# Minibinder variants against the Sphingomonas arginine repressor

The target is the arginine repressor from Sphingomonas.

Target sequence: MHKNCMTGARNKRLAALTALLRRHSLTRQDELVTALREAGYEVTQATVSRDLDQLGAIKIRRGGETRYTLPDQLGAARSDDGRLRSLFAEWVRVAEPAANLVVLKTPPGSAHLVGVALDTAPPAAVVGTISGDDTLFIACRSPAEAAALAEEWQGWLRG

Starting binder sequence: PDLKKAKKAREKISELIKYLENKPDSARNRRLILRLKKLRARLAAIKTDKEYEEAKHQVKPTAEVYAWYAEKNDDPEMEELSLEVYEAAS

Backbone model:
């Protein structure tokens, strides 16, 4: 009954809850309830508990308190470097220096998402990027910086 | 059911595109829009469940990267719209 009326509103609430967990990983349930209410969602603790279960959120005890996080946020993956490393490990197949460039290869259609990630958290050595369908050219400030960056990124692909 | 998820994801991608099209024009913003239009076109071309599974593996990570971009640029509406794309593909 009420579930059928909530399809679009539930999707918005789940998206908002996901955003809260990504911004404040390890958040108490009462904080999540408060934040959702402040965002205009009418929720109870039971609703939020059920939403957390549907998102696959993990309970973690820290400092004597129960806090929630999403499975992909455990450990260092939440830092800019950690997020970039996780994306490279999954989506970048090759990283090869060529003079002052680093050439990246991805599966078909995936180069653009790597490009957005590099635009979001650009390494200092990177001047600019061009992406095709499965290839990125990463322009670096010097050949030495390209070689160093390629070596770092190659280490991410092995791990 | 997988074709329904592809249609839902396309609808949510279209909402995100529309939001970005209403922002001030910039080279960065045009690239963001172009990348979403390509993803939407791949979803529109799906005819089999196997094709959807391959495309699905791109939708959720793309949505996460767009949400990350939105976070870094203090754009909570973009972030919410990006996560709606993520949820539509789940």
């Amino acid at each position: 009954m009420h579930k059928n009326c909530m399809t679009g509103a539930r999707n918005k609430r789940l998206a908002a809850l996901t955003a809260l967990l990504r911004r404040h990983s390890l958040t108490r349930q009462d904080e999540l309830v408060t934040a959702l209410r402040e965002a205009g969602y009418e929720v109870t603790q039971a609703t939020v508990s059920r939403d957390l279960d549907q998102l696959g959120a993990i309970k973690i005890r820290r400092g004597g308190e129960t806090r929630y996080t999403l499975p992909d946020q455990l450990g260092a993956a939440r830092s800019d470097d950690g997020r970039l490393r996780s994306l490279f490990a999954e989506w970048v197949r090759v990283a090869e220096p060529a003079a002052n460039l680093v050439v990246l290869k991805t599966p078909p259609g995936s180069a653009h998402l790597v490009g957005v990630a590099l635009d979001t958290a650009p390494p200092a050595a990177v001047v600019g990027t061009i992406s095709g369908d499965d290839t990125l050219f990463i322009a670096c400030r010097s050949p030495a910086e390209a070689a160093a960056l390629a070596e770092e990124w190659q280490g991410w692909l092995r791990g | 059911p997988d074709l329904k998820k592809a249609k839902k994801a396309r609808e949510k991608i279209s909402e995100l595109i529309k939001y970005l099209e209403n922002k001030p024009d910039s080279a960065r913003n045009r690239r963001l829009i172009l990348r979403l239009k390509k993803l939407r076109a791949r979803l529109a071309a799906i005819k089999t469940d196997k094709e959807y599974e391959e495309a699905k593996h791109q939708v959720k990570p793309t949505a996460e990267v767009y949400a990350w971009y939105a976070e870094k640029n203090d754009d909570p509406e973009m972030e919410e719209l990006s996560l709606e794309v993520y949820e539509a593909a789940s």

All structures and effects on binding described here are computed, not measured.

## Design 1: K8I+P61D

K8I+P61D ranks about level with the starting design, which stays the running best. In binder helix 1, Lys8 only grazes target Asn11, and isoleucine makes no lasting contact. In helix 3, Asp61 keeps proline's packing against target Trp91 and adds a hydrogen bond to it, but sits near the negative charge of target Glu90. The bond and the repulsion may cancel.

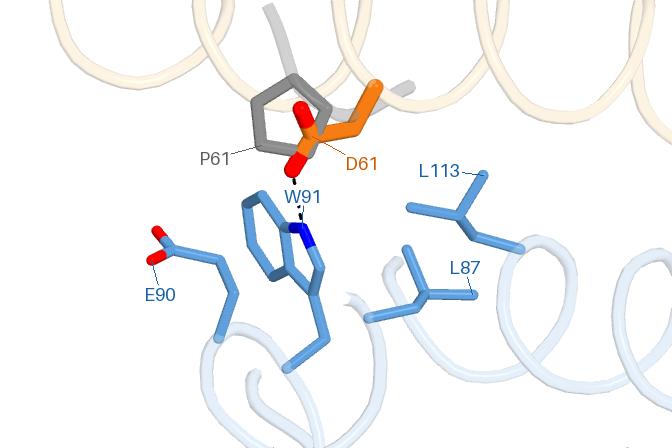
P61D, with the old side chain in gray, the new one in orange, and target Leu87, Glu90, Trp91 and Leu113 in blue. The close-ups each come from a single predicted structure, whose polar contacts are dashed; only those that persist from model to model count as bonds in the text.

## Design 2: H57M+K72Y

H57M+K72Y is predicted to diminish binding greatly. In helix 3 of the running best, His57 brushes target Trp91, while Lys72 forms a salt bridge with target Asp80 and rests against Thr120. Tyrosine cannot replace that charge pair, but the variant has no reliably modelled complex, and neither mutation can be blamed alone.

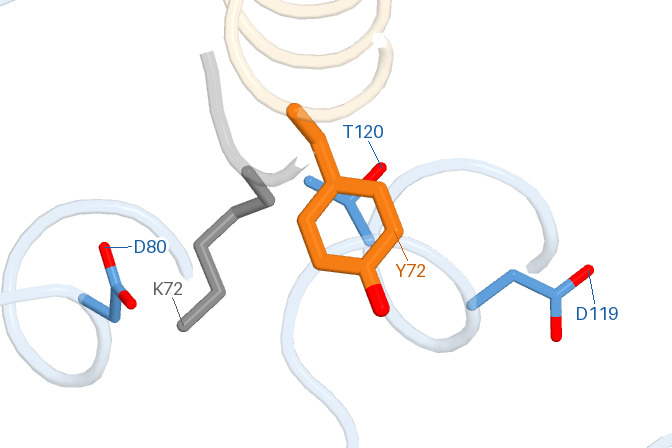
K72Y, shown with target Asp80, Asp119 and Thr120.

## Design 3: R28K

R28K leaves predicted binding essentially unchanged, and the starting design stands. Arg28, in binder helix 2, packs against target Asp119 and forms a salt bridge with it. The shorter lysine keeps only the packing, which suggests that this bridge is dispensable here.

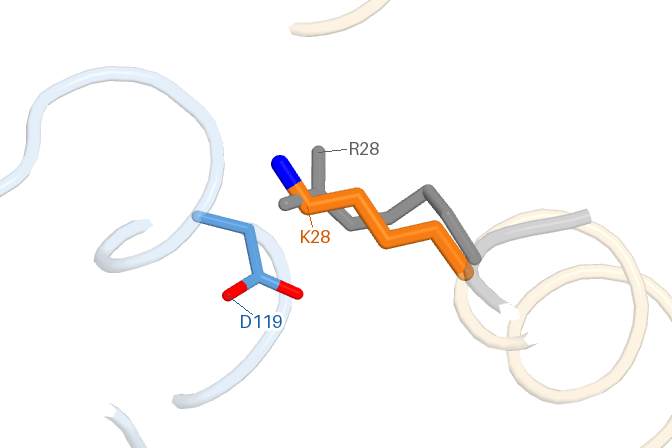
R28K beside target Asp119.

## Design 4: V65D

With V65D, the binder is predicted to bind far more weakly. Val65, in binder helix 3, lies against target Val116 and Ala117, whereas the aspartate variant cannot be placed on the target with confidence. The likely cost is burying a charge against a nonpolar surface that cannot replace the water around it.

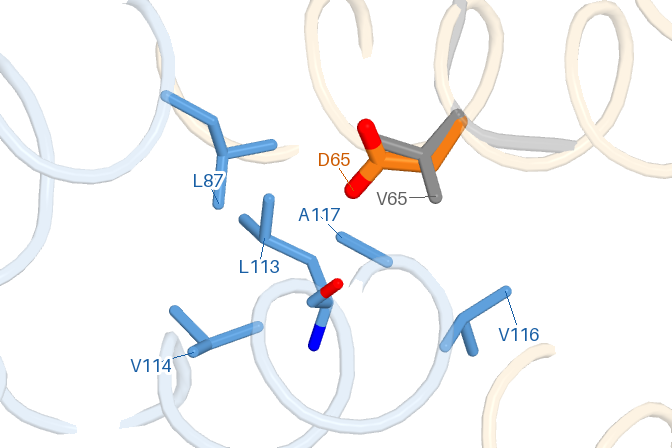
V65D laid onto the earlier design's pose, with target Leu87, Leu113, Val114, Val116 and Ala117.

## Design 5: L32F

L32F is predicted to boost binding greatly and becomes the running best. Leu32, in binder helix 2, touches target Val116, and phenylalanine reaches both Val116 and His112. Its broad ring probably covers this stretch of target helix more fully. New hydrogen bonds may also help: binder Arg31 to target Ser131, binder Arg35 to the backbone of target Gly109, and binder Tyr66 to target His112.

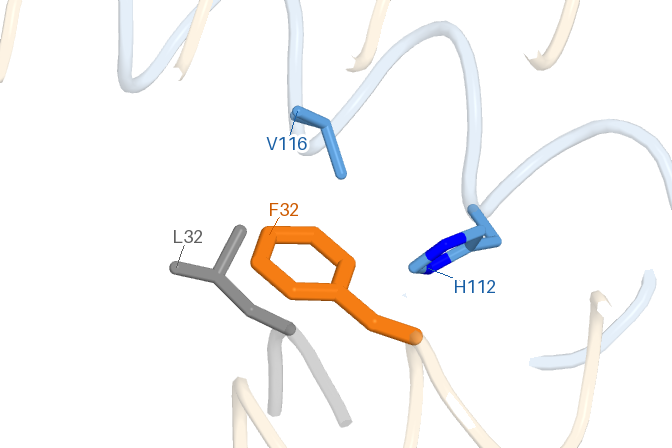
L32F with target His112 and Val116.

## Design 6: R28K+Y86S

Added to L32F, R28K+Y86S ranks higher, and both mutations are carried forward. Binder position 28 forms a salt bridge with target Asp119 as either arginine or lysine, while position 86, in helix 4, has no stable target contact before or after.

The binder shifts on the target. Its Gln58 gains a hydrogen bond to target Ser110, and its Val65 and Tyr66 gain packing against target Ala117 and Val116, respectively. Binder Arg31 loses its bond to target Ser131, and binder Thr62 leaves target Leu113. The new seating may explain the gain. R28K alone is neutral in design 3, but that binder lacks Phe32, so the credit cannot simply go to Y86S.

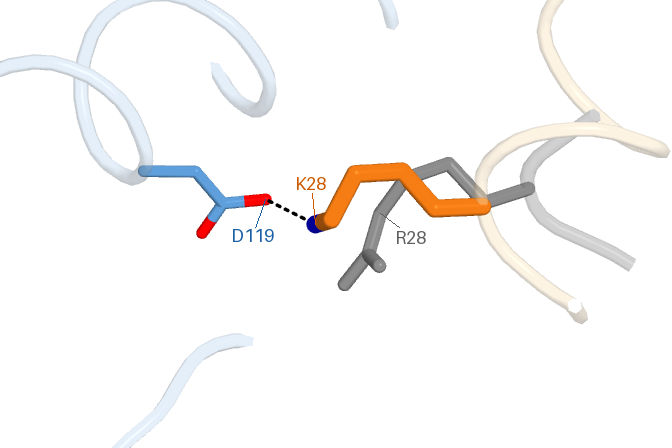
R28K, drawn with target Asp119.

## Design 7: K72I

K72I ranks lower than the running best. Isoleucine preserves the packing of binder position 72 against target Thr120 but gives up the salt bridge to target Asp80. Lysine therefore seems to contribute through its charged tip, which a purely hydrocarbon side chain cannot imitate.

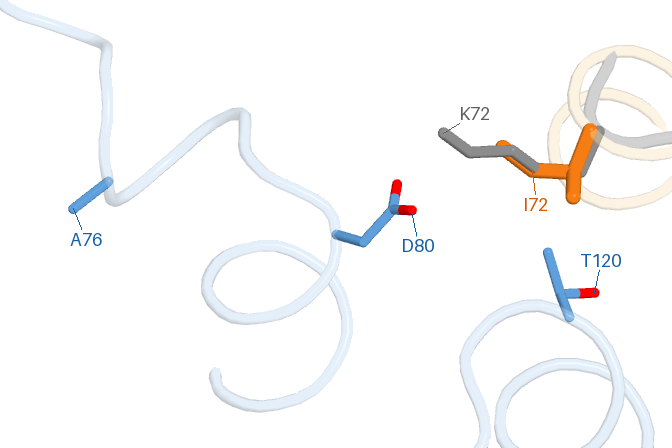
K72I among target Ala76, Asp80 and Thr120.

## Design 8: F32Y

F32Y makes little difference to predicted binding, so Phe32 stays. Binder Tyr32 retains the ring's contacts with target His112 and Val116 and adds a hydrogen bond to target Asp119. The salt bridge to Asp119 meanwhile passes from binder Lys28 to Arg31, and helix 3 both gains and loses packing. The added bond may do no more than repay the cost of taking the hydroxyl out of water.

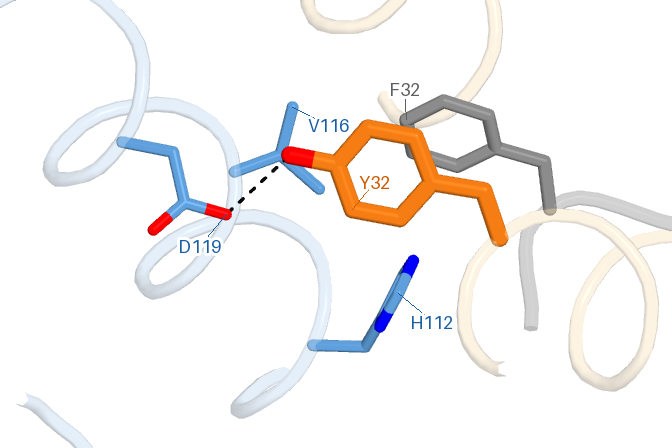
F32Y with target His112, Val116 and Asp119.

## Design 9: P61G

The P61G design is predicted to bind more tightly and takes over as the running best. Binder Pro61 packs against target Trp91, whereas glycine only skims Trp91 and Leu113. Binder Gln58 also moves its hydrogen bond from target Ser110 to the backbone of Gly109. Lighter contact does not itself explain the gain, though removing proline's rigid ring may let helix 3 settle more comfortably.

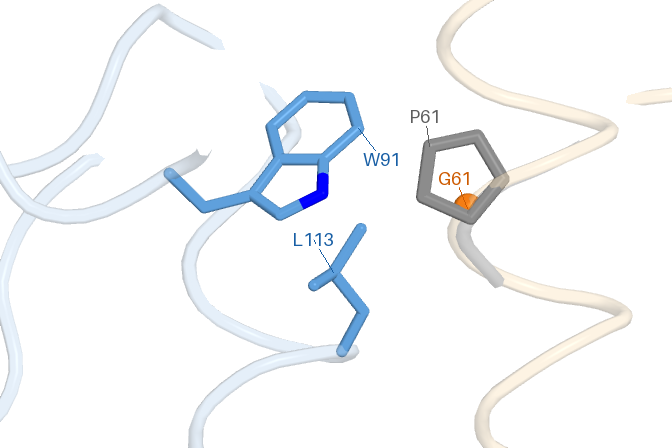
P61G, with the old binder laid onto the new pose, beside target Trp91 and Leu113.

## Design 10: E64T+W68Y

E64T+W68Y is predicted to diminish binding. Both positions lie in binder helix 3, where neither glutamate nor threonine at 64 holds a target contact. Binder Trp68 spans target Asp80, Arg83, Leu84, Ala117, Thr120 and Ala121. Tyrosine hydrogen-bonds to Asp80 but packs against only Arg83 and Thr120. The smaller ring's reduced coverage is a plausible cause, although E64T may contribute.

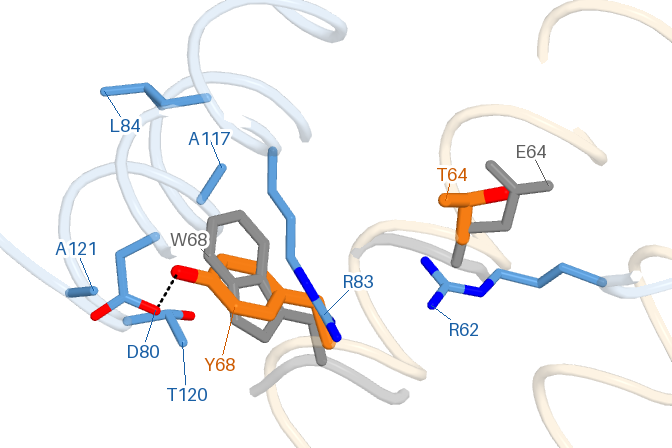
E64T+W68Y with target Arg62, Asp80, Arg83, Leu84, Ala117, Thr120 and Ala121.

## Design 11: W68I

W68I ranks far lower than the running best. Of the target residues that binder Trp68 touches, isoleucine retains only Arg83. A short, branched side chain apparently cannot bridge the two target helices as tryptophan's long, flat indole does.

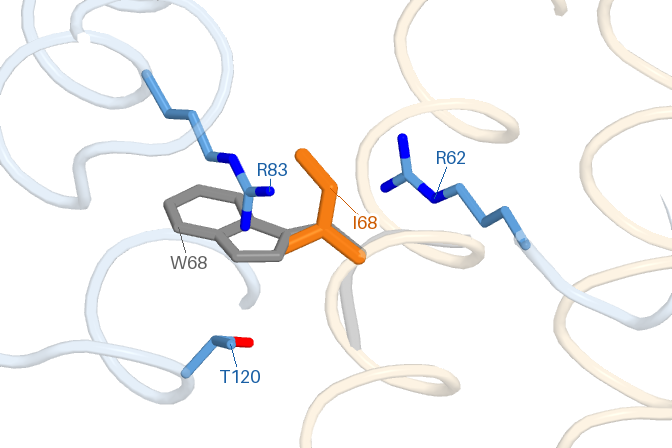
W68I, with the old binder laid onto the new pose, near target Arg62, Arg83 and Thr120.

## Design 12: A67G+W68M

Much weaker binding is predicted for A67G+W68M. Binder position 67 has no persistent target contact as either residue. Met68 trades tryptophan's broad footprint for target Arg83 and Leu87, and the binder shifts, bringing its Glu64 near the like charge of target Glu90. Lost packing is a likely cause and glycine may also loosen helix 3, but this design cannot separate the two.

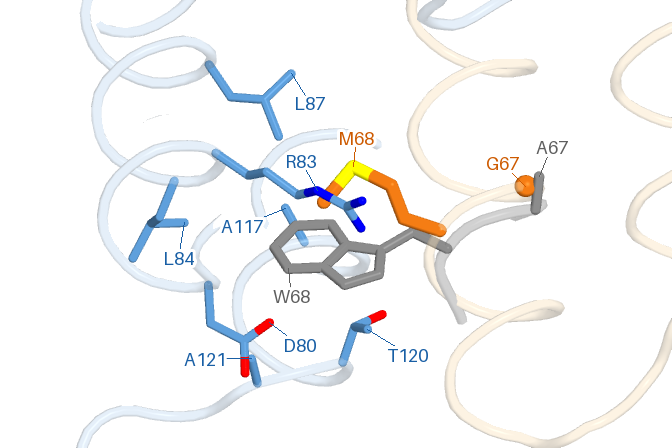
A67G+W68M with target Asp80, Arg83, Leu84, Leu87, Ala117, Thr120 and Ala121.

## Design 13: Y69I

Y69I is predicted to diminish binding sharply. Tyr69, in binder helix 3, lies against target Val116, and isoleucine keeps that contact while adding Thr120, so local contacts do not explain the drop. Elsewhere, binder Lys28 loses its salt bridge to target Asp119, binder Phe32 leaves target Val116, and binder Gln58 loses its bond to target Gly109. Binder Lys60 also nears the positive charge of target Arg28. Exchanging the ring for a branched side chain may disturb the fit of the wider interface.

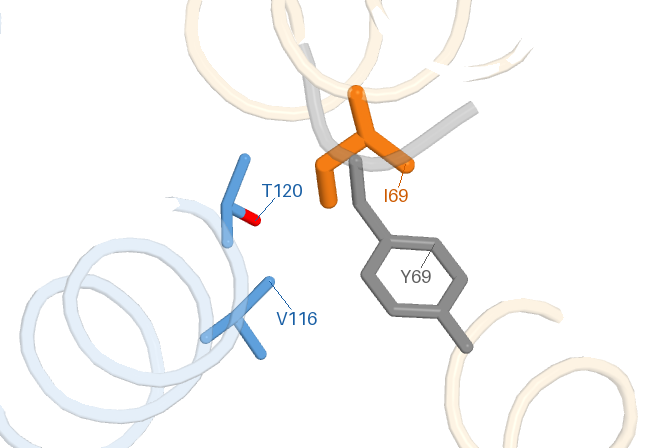
Y69I beside target Val116 and Thr120.

## Design 14: W68M

W68M alone ranks far lower than the running best. Binder Met68 touches only target Arg83, so a flexible hydrophobic chain seems a poor substitute for the indole. The large predicted loss in design 12 can thus arise without A67G.

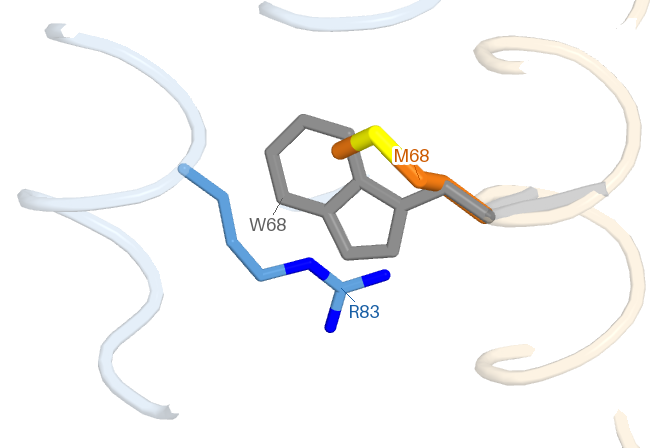
W68M, with the old binder laid onto the new pose, next to target Arg83.

## Design 15: W68F

The W68F design is predicted to bind more weakly. Binder Phe68 holds on to target Arg83, Thr120 and Ala121 but no longer reaches Asp80, Leu84 or Ala117. The penalty is smaller than with isoleucine or methionine, consistent with a single aromatic ring filling part of the space that tryptophan occupies.

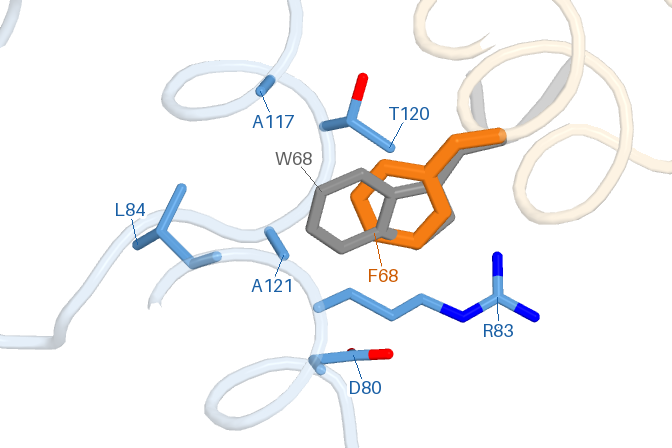
W68F among target Asp80, Arg83, Leu84, Ala117, Thr120 and Ala121.

## Design 16: W68E+Y69N

W68E+Y69N ranks far lower, and no dependable bound arrangement emerges. The binder loses both the indole that spans the two target helices and the ring that meets target Val116. Smaller polar side chains probably cover these surfaces poorly, and glutamate could be repelled by target Asp80. Each mutation's share is unknown.

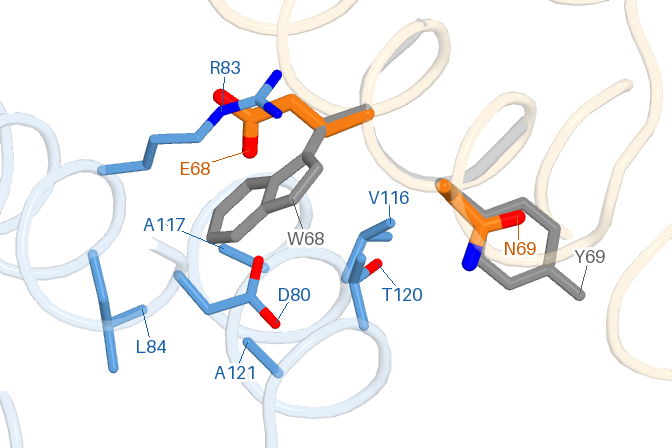
W68E+Y69N laid onto the earlier design's pose, with target Asp80, Arg83, Leu84, Val116, Ala117, Thr120 and Ala121.

## Design 17: V65T+S86T

V65T+S86T is predicted to diminish binding. Binder position 86 forms no consistent target contact either way. Binder Thr65 keeps valine's contacts with target Leu113, Val116 and Ala117 and adds Leu87. Threonine resembles valine in shape but brings a hydroxyl into these nonpolar surroundings. That would fit the result for V65D, although an effect of S86T is not excluded.

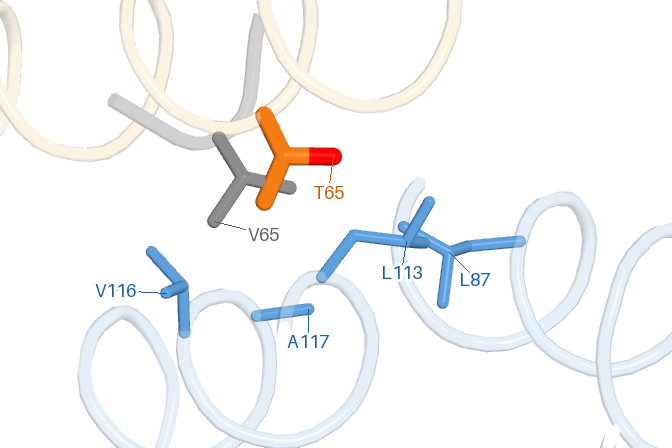
V65T with target Leu87, Leu113, Val116 and Ala117.

## R28K+L32F+P61G+Y86S

The best of the series is design 9, which carries these four mutations and ranks far higher than the starting design. Its interface is predicted with confidence.

Final binder sequence: PDLKKAKKAREKISELIKYLENKPDSAKNRRFILRLKKLRARLAAIKTDKEYEEAKHQVKGTAEVYAWYAEKNDDPEMEELSLEVSEAAS

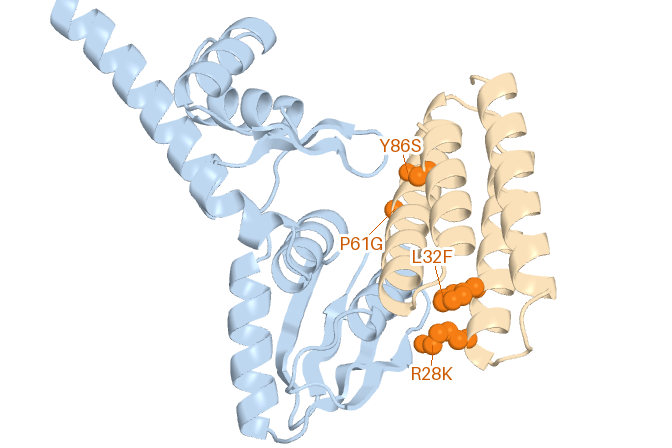
The whole final complex, with the target in pale blue, the binder in pale orange, and the side chains that differ from the start as orange spheres.

## What this target wants from a binder

The predictions favor a hydrophobic core on binder helix 3. Position 68 calls for tryptophan, reaching from target Asp80, Arg83 and Leu84 across to Ala117, Thr120 and Ala121. Designs with smaller rings there rank lower, and those without a ring far lower. Binder position 65 suits a nonpolar residue such as valine against target Leu113, Val116 and Ala117, and position 69 strongly prefers tyrosine to isoleucine. On binder helix 2, an aromatic ring at 32 is favored near target His112 and Val116, with phenylalanine and tyrosine about equal.

Around this core, the predictions favor binder Lys72 paired with target Asp80, and glycine over proline at binder position 61. Either arginine or lysine serves at binder position 28, opposite target Asp119. The final model also pairs binder His57, Gln58, Tyr66 and Glu71 with target Glu90, Gly109, His112 and Arg83, respectively, though no design isolates their contributions.

The changes to avoid, on these predictions, are shrinking binder Trp68, putting charge or probably even a hydroxyl at 65, replacing Tyr69 with isoleucine, and removing the positive charge at 72. An extra hydrogen bond, as with binder Asp61 or Tyr32, is not in itself enough to raise a design's rank.